# Nanobody mutations against a Pontosvirinae coil containing protein

The target is a coil containing protein from Pontosvirinae, possibly a single domain of it.

Target sequence: MVKQEIQLSKKYVTKAHNAEQAGHKFELLFPQFKRMRMRKTCALTGLPMTRENSTIDRLDNRLGYLPANSAGVRNDVNQLKGQMEKLVSQTPDVEWEHILRMVQRTMKAIKEQEHDNA

Starting nanobody and initial template (both chains are numbered sequentially): QVQLQESGGGLVQAGGSLRLSCTVSGRTFSTIEEGWFRQAAGKGREFVAAMEGDGGNTYHTDSVKGRFTISKDSAKNTMYLQMNSLKPEDTAVYYCAHESIIWYRGGFYRITNWGQGTQVTVSS

A model of the two together, with the target as the first chain:
């Protein structure tokens, strides 16, 4: 347990240093950081995750690592979210609410097709 | 929005047991945690227990470890707090809480929804 705590403490210091170098505030306390990093489920998707495939995401990428702006997520989900944020920011008049509507309509159509094929 | 309804509070003698229930309704995109907080008269609200969801971690504050157990029946959308070996210092209003990520005006935000609370009173 001491070895795991030491490893986690090193990651905490590294994350704070990297955030500072990138110009982001880092206001997570170690217990908050630990809880986010040690989650077994991704905060964005609920999918299983491990310490090896997890990270801490800034929910609004314009803000730093504040407790209210941070969540423990799976690395691949975080990369996907980042790509989507970039695409949305580059697409005039399209907001996240429009993406939500598109996904909901797509899911409804898929479920209706599954019913028809039964 | 998510709506929460607690039940199961009441008066119990020290050493007794109660089971609190919290039924969750409404829609959310992402659930971070569900859990219980309590507030004794004249004090701030304090964390009691939480869970990530099926297959995830559970958390308990030190004063309730070994006595309280959090669980969920996903089919009924109901979260439970089993409280055993109750002590007078457990007397409080117990609130269930649901923490999620929502979209609002150009961003993702963590938000906590609260129930109305249920009174638990433990007599000597």

Every structure here, and every gain, loss or lack of change, is estimated by computation rather than measured.

## Trial 1: Tyr59Glu + Trp103Phe

Tyr59Glu + Trp103Phe is predicted to impair binding severely. In the template, CDR2 Tyr59 rests against the target's helical Arg35, and CDR3 Trp103 against target Trp96 and Glu97. Glutamate could in principle pair with the arginine, but it gives up a broad aromatic face. No reliable pose emerges, and neither mutation can be singled out.

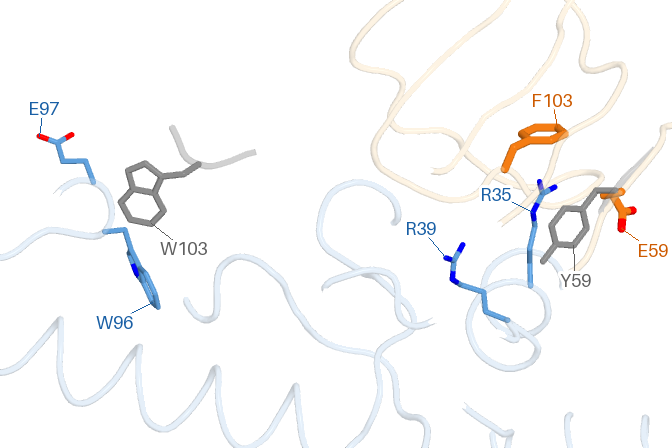
Trp103Phe and Tyr59Glu overlaid on the template's pose, with old side chains gray, new ones orange and target Arg35, Arg39, Trp96 and Glu97 blue. Each close-up shows one of several predicted models, with close polar atoms joined by dashes; some don't hold up in repeat predictions, and the text doesn't count them.

## Trial 2: Arg105Gly

The predicted effect of Arg105Gly is neutral. CDR3 Arg105 has no consistent contact with the target, and glycine only grazes target Glu97. The long, charged side chain appears dispensable in this template, which stays unchanged.

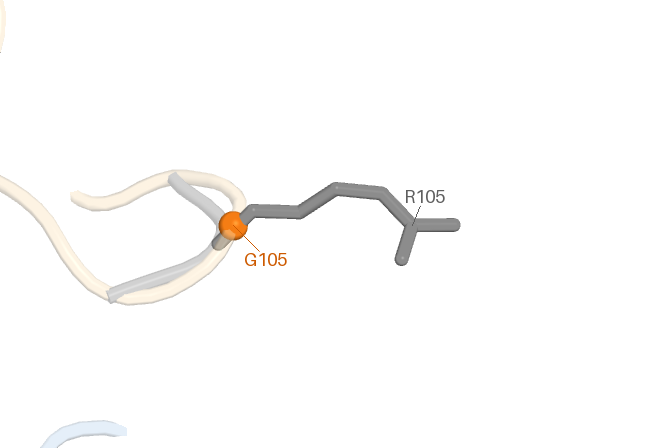
Arg105Gly, with no target residue near enough to draw.

## Trial 3: Asn57Leu

For Asn57Leu, the predicted effect is strongly negative. CDR2 Asn57 hydrogen-bonds to the backbone of target Met38 and lies against target Lys40. Leucine is similar in size but has no polar group to make that bond, which may explain why the variant cannot be placed with confidence.

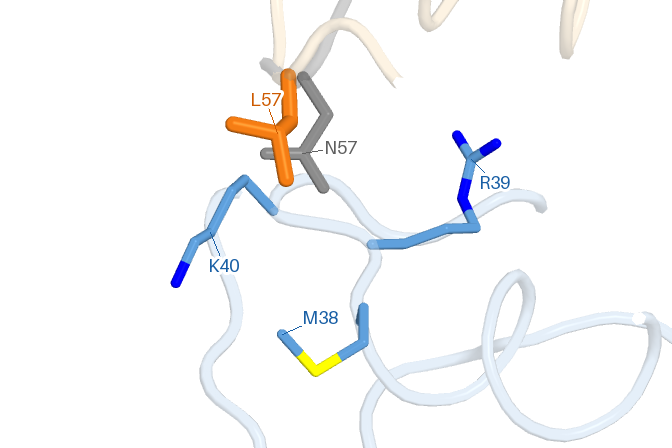
Asn57Leu beside target Met38, Arg39 and Lys40.

## Trial 4: Trp103Leu

Trp103Leu is predicted to improve binding. Leucine keeps the tryptophan's contacts with target Trp96 and Glu97 and also reaches target Leu100, so a smaller aliphatic group may fit this helical surface better. The gain comes although CDR1 loses the packing of Ile32 on target Ala43 and the salt bridge from Glu33 to target Arg39. This variant becomes the template.

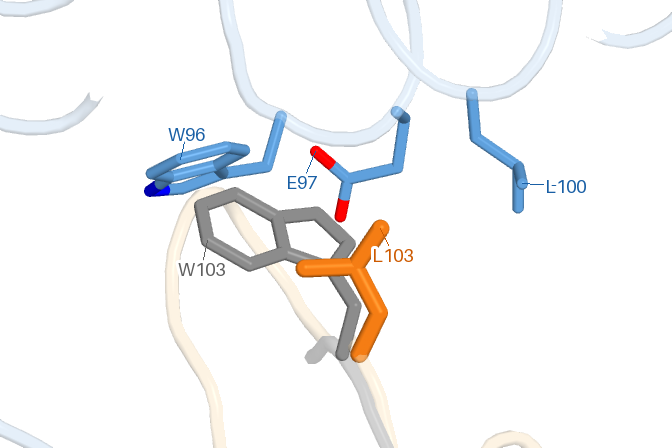
Trp103Leu with target Trp96, Glu97 and Leu100.

## Trial 5: Phe108Asp

Phe108Asp has a large negative predicted effect. The CDR3 phenylalanine lies against target Lys81 and Trp96, whereas aspartate merely brushes target Ala68. The pose shifts: binder Glu33 regains target Arg39, but binder Ile32 loses its backbone bond to that residue, and binder Ser30 leaves target Ala43 and Leu44. A short carboxylate probably cannot replace a ring that covers nonpolar surface, even with a lysine nearby.

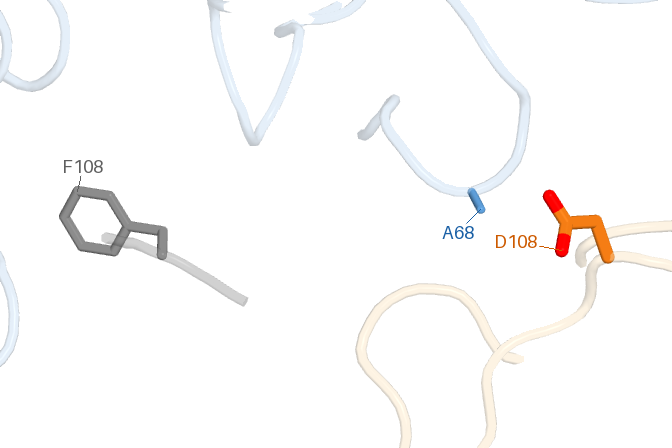
Phe108Asp near target Ala68, with the template overlaid on the new pose.

## Trial 6: Tyr104Phe

Tyr104Phe leaves predicted binding essentially unchanged. Either ring at this CDR3 position makes only glancing contact with target Glu97, suggesting that the hydroxyl contributes little. The template keeps Tyr104.

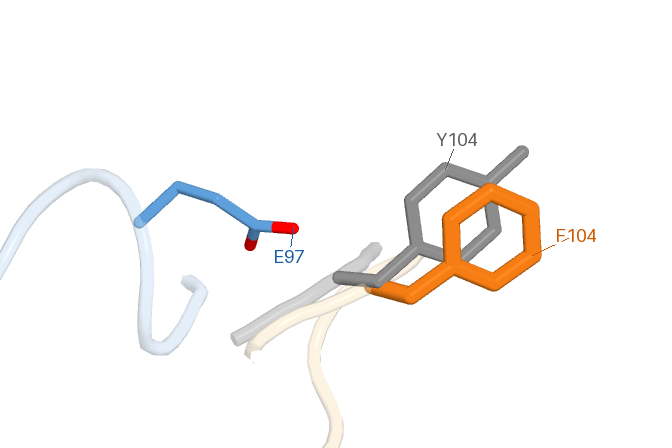
Tyr104Phe next to target Glu97.

## Trial 7: Arg105Asn

Arg105Asn is predicted to impair binding. In the current template, the backbone of Arg105 hydrogen-bonds to target Glu97; asparagine instead skims target Gln32 in a shifted pose. Binder Ser30 leaves target Ala43 and Leu44, binder Ile101 also leaves Ala43, and binder Arg27 approaches the like-charged target Lys111. The bridge from binder Glu33 to target Arg39 returns.

Glycine was tolerated here before Leu103 was introduced, so the penalty may reflect loop shape more than a need for arginine.

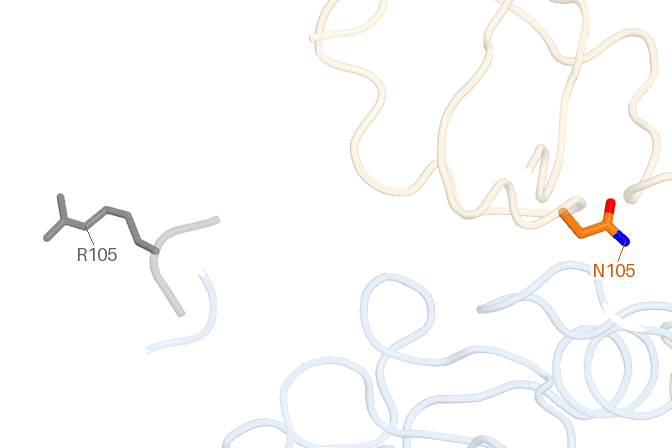
Arg105Asn, with the template overlaid on the new pose and no target residue within drawing range.

## Trial 8: Glu52Arg + Arg105Tyr

With Glu52Arg + Arg105Tyr, the predicted effect is sharply negative. CDR2 Glu52 normally lies against target Arg39 and hydrogen-bonds to the backbone of target Lys40 and Thr41, as well as the Thr41 side chain. Arginine would bring positive charge to this basic loop and could not accept those bonds. However, no dependable pose is found, and Tyr105 might also disturb the backbone bond to target Glu97.

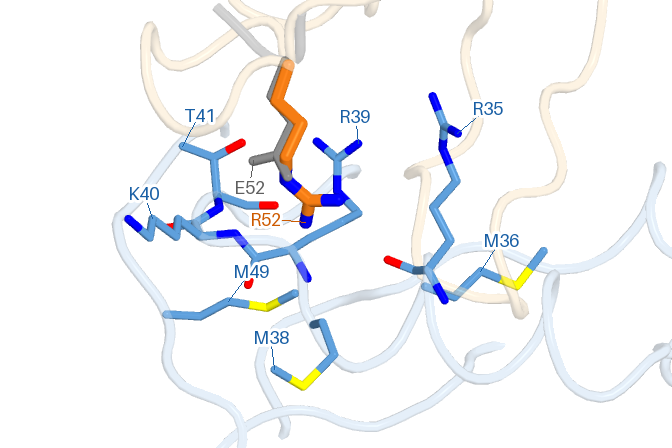
Glu52Arg overlaid on the template's pose, among target residues including Arg39, Lys40 and Thr41.

## Trial 9: Gly55Tyr + Gly106Asp

Gly55Tyr + Gly106Asp is predicted to impair binding greatly. CDR2 Gly55 sits at the edge of target Lys40 and Thr41, while CDR3 Gly106 bonds through its backbone to target Glu97. Both replacements restrict the backbone, and aspartate would add negative charge near target Glu95 and Glu97. Either could be responsible, and the model offers no trustworthy pose.

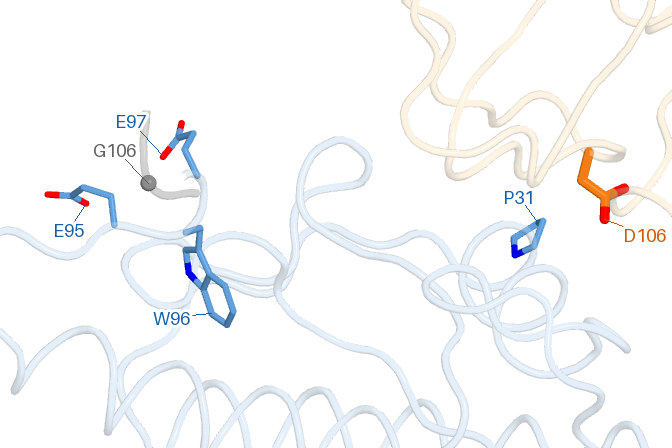
Gly106Asp overlaid on the template's pose, near target Pro31, Glu95, Trp96 and Glu97.

## Trial 10: Gly107Ala + Tyr109Lys

The predicted effect of Gly107Ala + Tyr109Lys is positive. In CDR3, Gly107 hardly meets target Trp96, whereas alanine settles against target Asp60. Lys109, like the tyrosine, only grazes target Leu59, and now also Ala68. Elsewhere, binder Asp54 gains packing on target Thr41 and Gly46, while binder Ser30 loses its packing on target Leu44.

The added methyl may fill a small gap, but its contribution cannot be separated from the lysine's. Both mutations join Leu103 in the template.

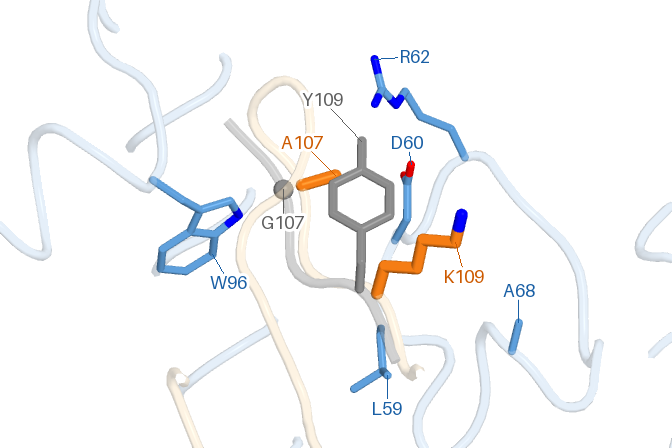
Gly107Ala and Tyr109Lys with target Leu59, Asp60, Arg62, Ala68 and Trp96.

## Trial 11: Ser100Ala + Phe108Leu

Ser100Ala + Phe108Leu carries a large negative predicted effect. CDR3 Ser100 makes no lasting target contact, while Phe108 now spans target Leu59, Lys81 and Trp96. The variant has no convincing pose. Leucine may be too small for that patch, consistent with the aspartate result, although Ser100 could also help shape the loop.

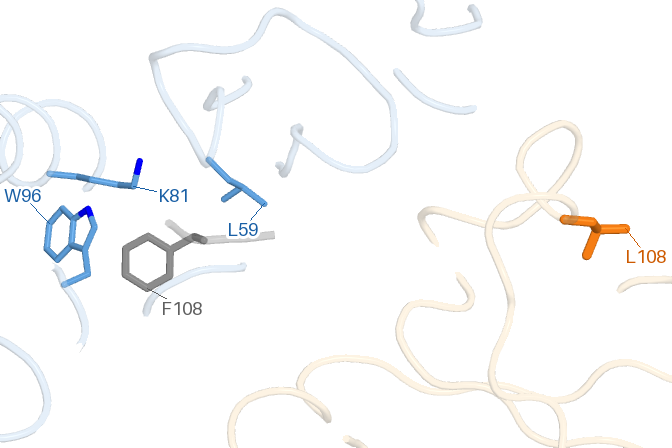
Phe108Leu overlaid on the template's pose, with target Leu59, Lys81 and Trp96.

## Trial 12: Leu103Val + Arg110Asn

Binding is predicted to be heavily impaired by Leu103Val + Arg110Asn. In the template, Leu103 contacts target Trp96 and Glu97. CDR3 Arg110 lies on target Ala68, pairs with it backbone to backbone, and hydrogen-bonds to the backbone of Ser70 in a target strand. Both shorter side chains may fall short of their partners, but without a reliable pose this remains a guess.

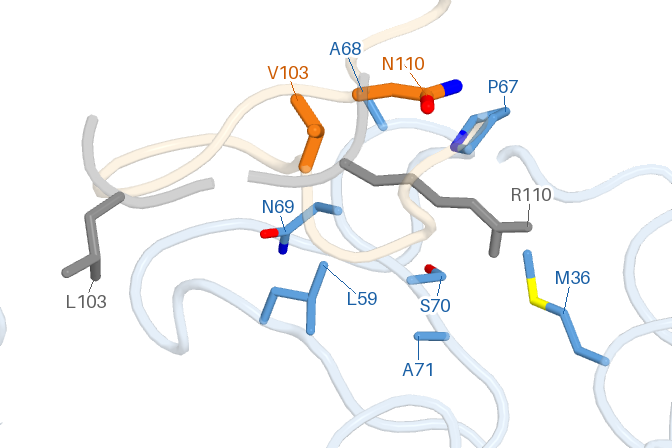
Arg110Asn and Leu103Val overlaid on the template's pose, with target residues including Ala68, Asn69 and Ser70.

## Trial 13: Ile32Trp

The predicted effect of Ile32Trp is strongly negative. Tryptophan preserves this CDR1 position's backbone bond to target Arg39 and adds packing on target Ala43, while binder Glu33 again bridges to Arg39. Yet binder Ser30 loses its bond to the Ala43 backbone, and binder Asp54 leaves target Thr41 and Gly46. The bulky ring seems to gain local contact by displacing its neighbors from the target loop.

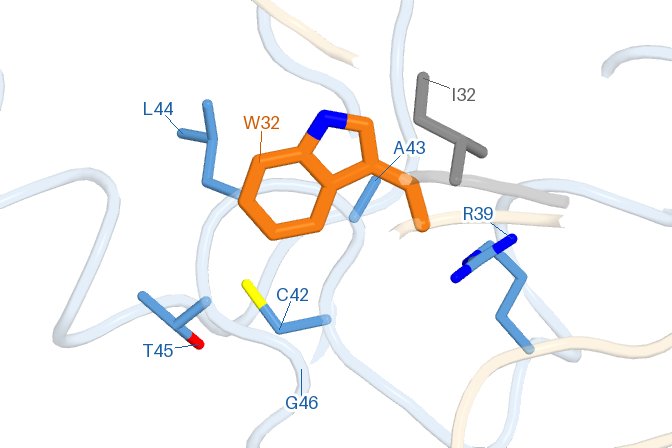
Ile32Trp beside target Arg39 and the loop from Cys42 to Gly46.

## Trial 14: Gly56Leu + Arg110Asn

Gly56Leu + Arg110Asn is predicted to impair binding substantially. The nanobody adopts a different pose, in which CDR2 Leu56, like the glycine, only skirts target Lys40 and Thr41. Asn110 lacks the arginine's bonds to target Ala68 and Ser70 and keeps just a faint touch on Ala68. That loss is a plausible cause, though replacing a flexible glycine may contribute.

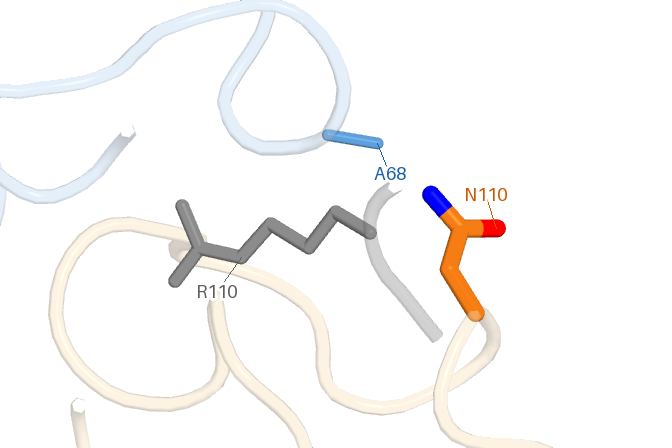
Arg110Asn near target Ala68, with the template overlaid on the new pose.

## Trial 15: Gly106Glu

For Gly106Glu, the predicted effect is negative and large. The backbone bond to target Glu97 disappears as the pose shifts, and the glutamate instead meets target Gln32 and forms a salt bridge with target Arg35. Binder Glu33 regains target Arg39, but binder Ser30, Ile32 and Asp54 lose contacts with target Ala43, Arg39 and Thr41, respectively. The new charge pairs apparently cannot make up for the seating that glycine allows.

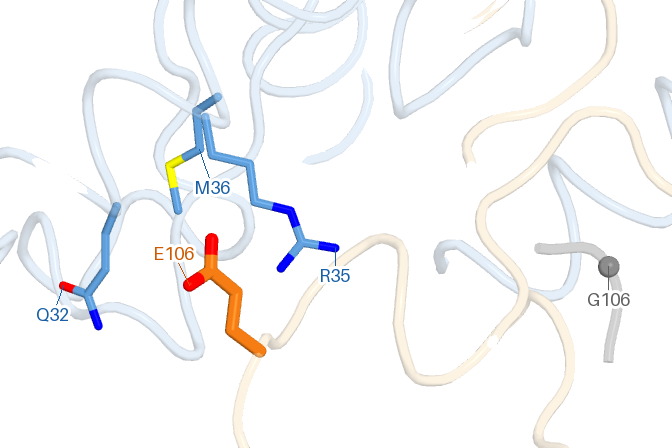
Gly106Glu with target Gln32, Arg35 and Met36, the template overlaid on the new pose.

## Trial 16: Asn57Asp + Gly106Ser

Asn57Asp + Gly106Ser has a negative predicted effect. Asp57 stays against target Lys40 but loses the bond to the Met38 backbone, perhaps because it lacks asparagine's hydrogen-donating amide. Ser106 bonds to target Glu95 in place of Glu97. Binder Phe47 gains contact with target Arg35, but binder Arg110 nears that same positive charge, and binder Ser30 loses its bond to target Ala43. Either mutation could account for the decline.

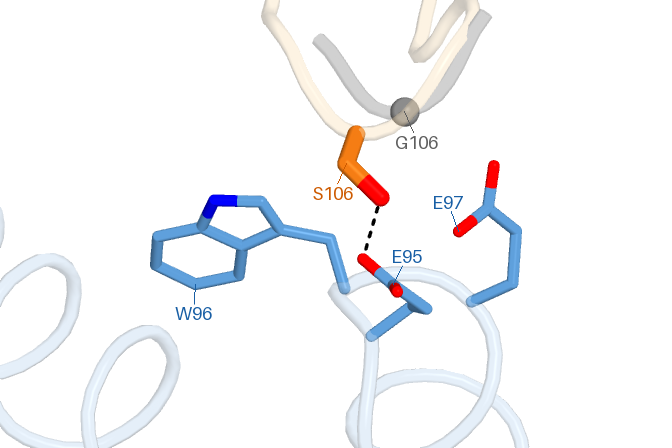
Gly106Ser with target Glu95, Trp96 and Glu97.

## Trial 17: Tyr59Lys + Arg110Thr

Tyr59Lys + Arg110Thr is predicted to impair binding severely. Lys59 loses the tyrosine's contact with target Arg35, which may repel it. Thr110 keeps the packing and backbone pairing with target Ala68 but loses the bond to Ser70. Binder Glu99 gains a salt bridge to target Arg35, while binder Asn57 loses target Met38 and binder Phe108 leaves target Leu59 and Lys81. The cost cannot be divided between the mutations.

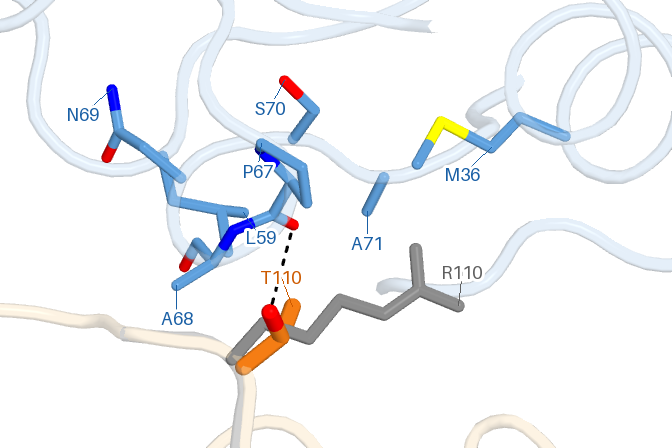
Arg110Thr with target residues including Ala68, Asn69 and Ser70.

## The final template

The best design overall carries Trp103Leu + Gly107Ala + Tyr109Lys, all in CDR3. It is predicted to bind far better than the starting nanobody, with moderate confidence in the modelled interface.

Final sequence: QVQLQESGGGLVQAGGSLRLSCTVSGRTFSTIEEGWFRQAAGKGREFVAAMEGDGGNTYHTDSVKGRFTISKDSAKNTMYLQMNSLKPEDTAVYYCAHESIILYRGAFKRITNWGQGTQVTVSS

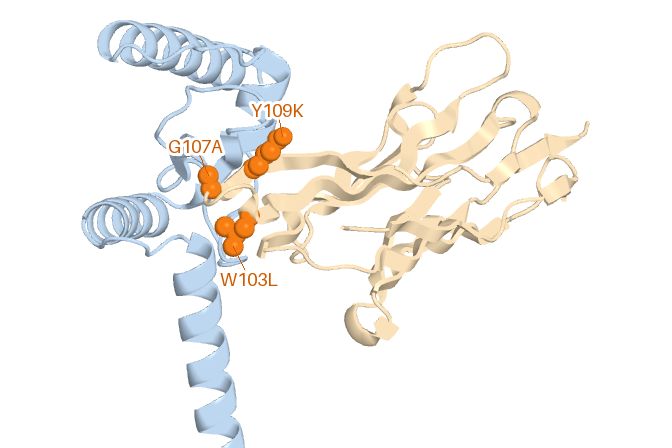
The final complex, with the target pale blue, the nanobody pale orange and side chains that differ from the start as orange spheres.

## What this target wants from a binder

Around the target's stretch from Arg35 to Gly46, the predictions favor polar groups that meet exposed backbone: binder Ser30 at Ala43, Glu52 at Lys40 and Thr41, and the Asn57 amide at Met38. The binder's backbone at Ile32 holds target Arg39, while binder Glu33 and Tyr59 engage target Arg35. Binder Phe29 and Ile101 cover target Leu44, though neither was varied.

In CDR3, the predictions favor leucine at 103 against target Trp96 and Glu97, glycine at 106, and phenylalanine at 108 across target Leu59, Lys81 and Trp96. Ala107 and Lys109 are supported as a pair. The long reach of Arg110 to target Ser70 looks worth keeping, although it was only changed alongside other mutations.

The modelled results argue against a bulky ring at binder position 32, leucine at 57, and acidic residues at 106 or 108. Extra positive charge facing the target's basic stretch also looks unfavorable, on less direct evidence. An added salt bridge is a poor guide by itself: binder Glu33 repeatedly regains target Arg39 in variants with weaker predicted binding. The predictions favor modest refinements that preserve the backbone hydrogen bonds and nonpolar packing together.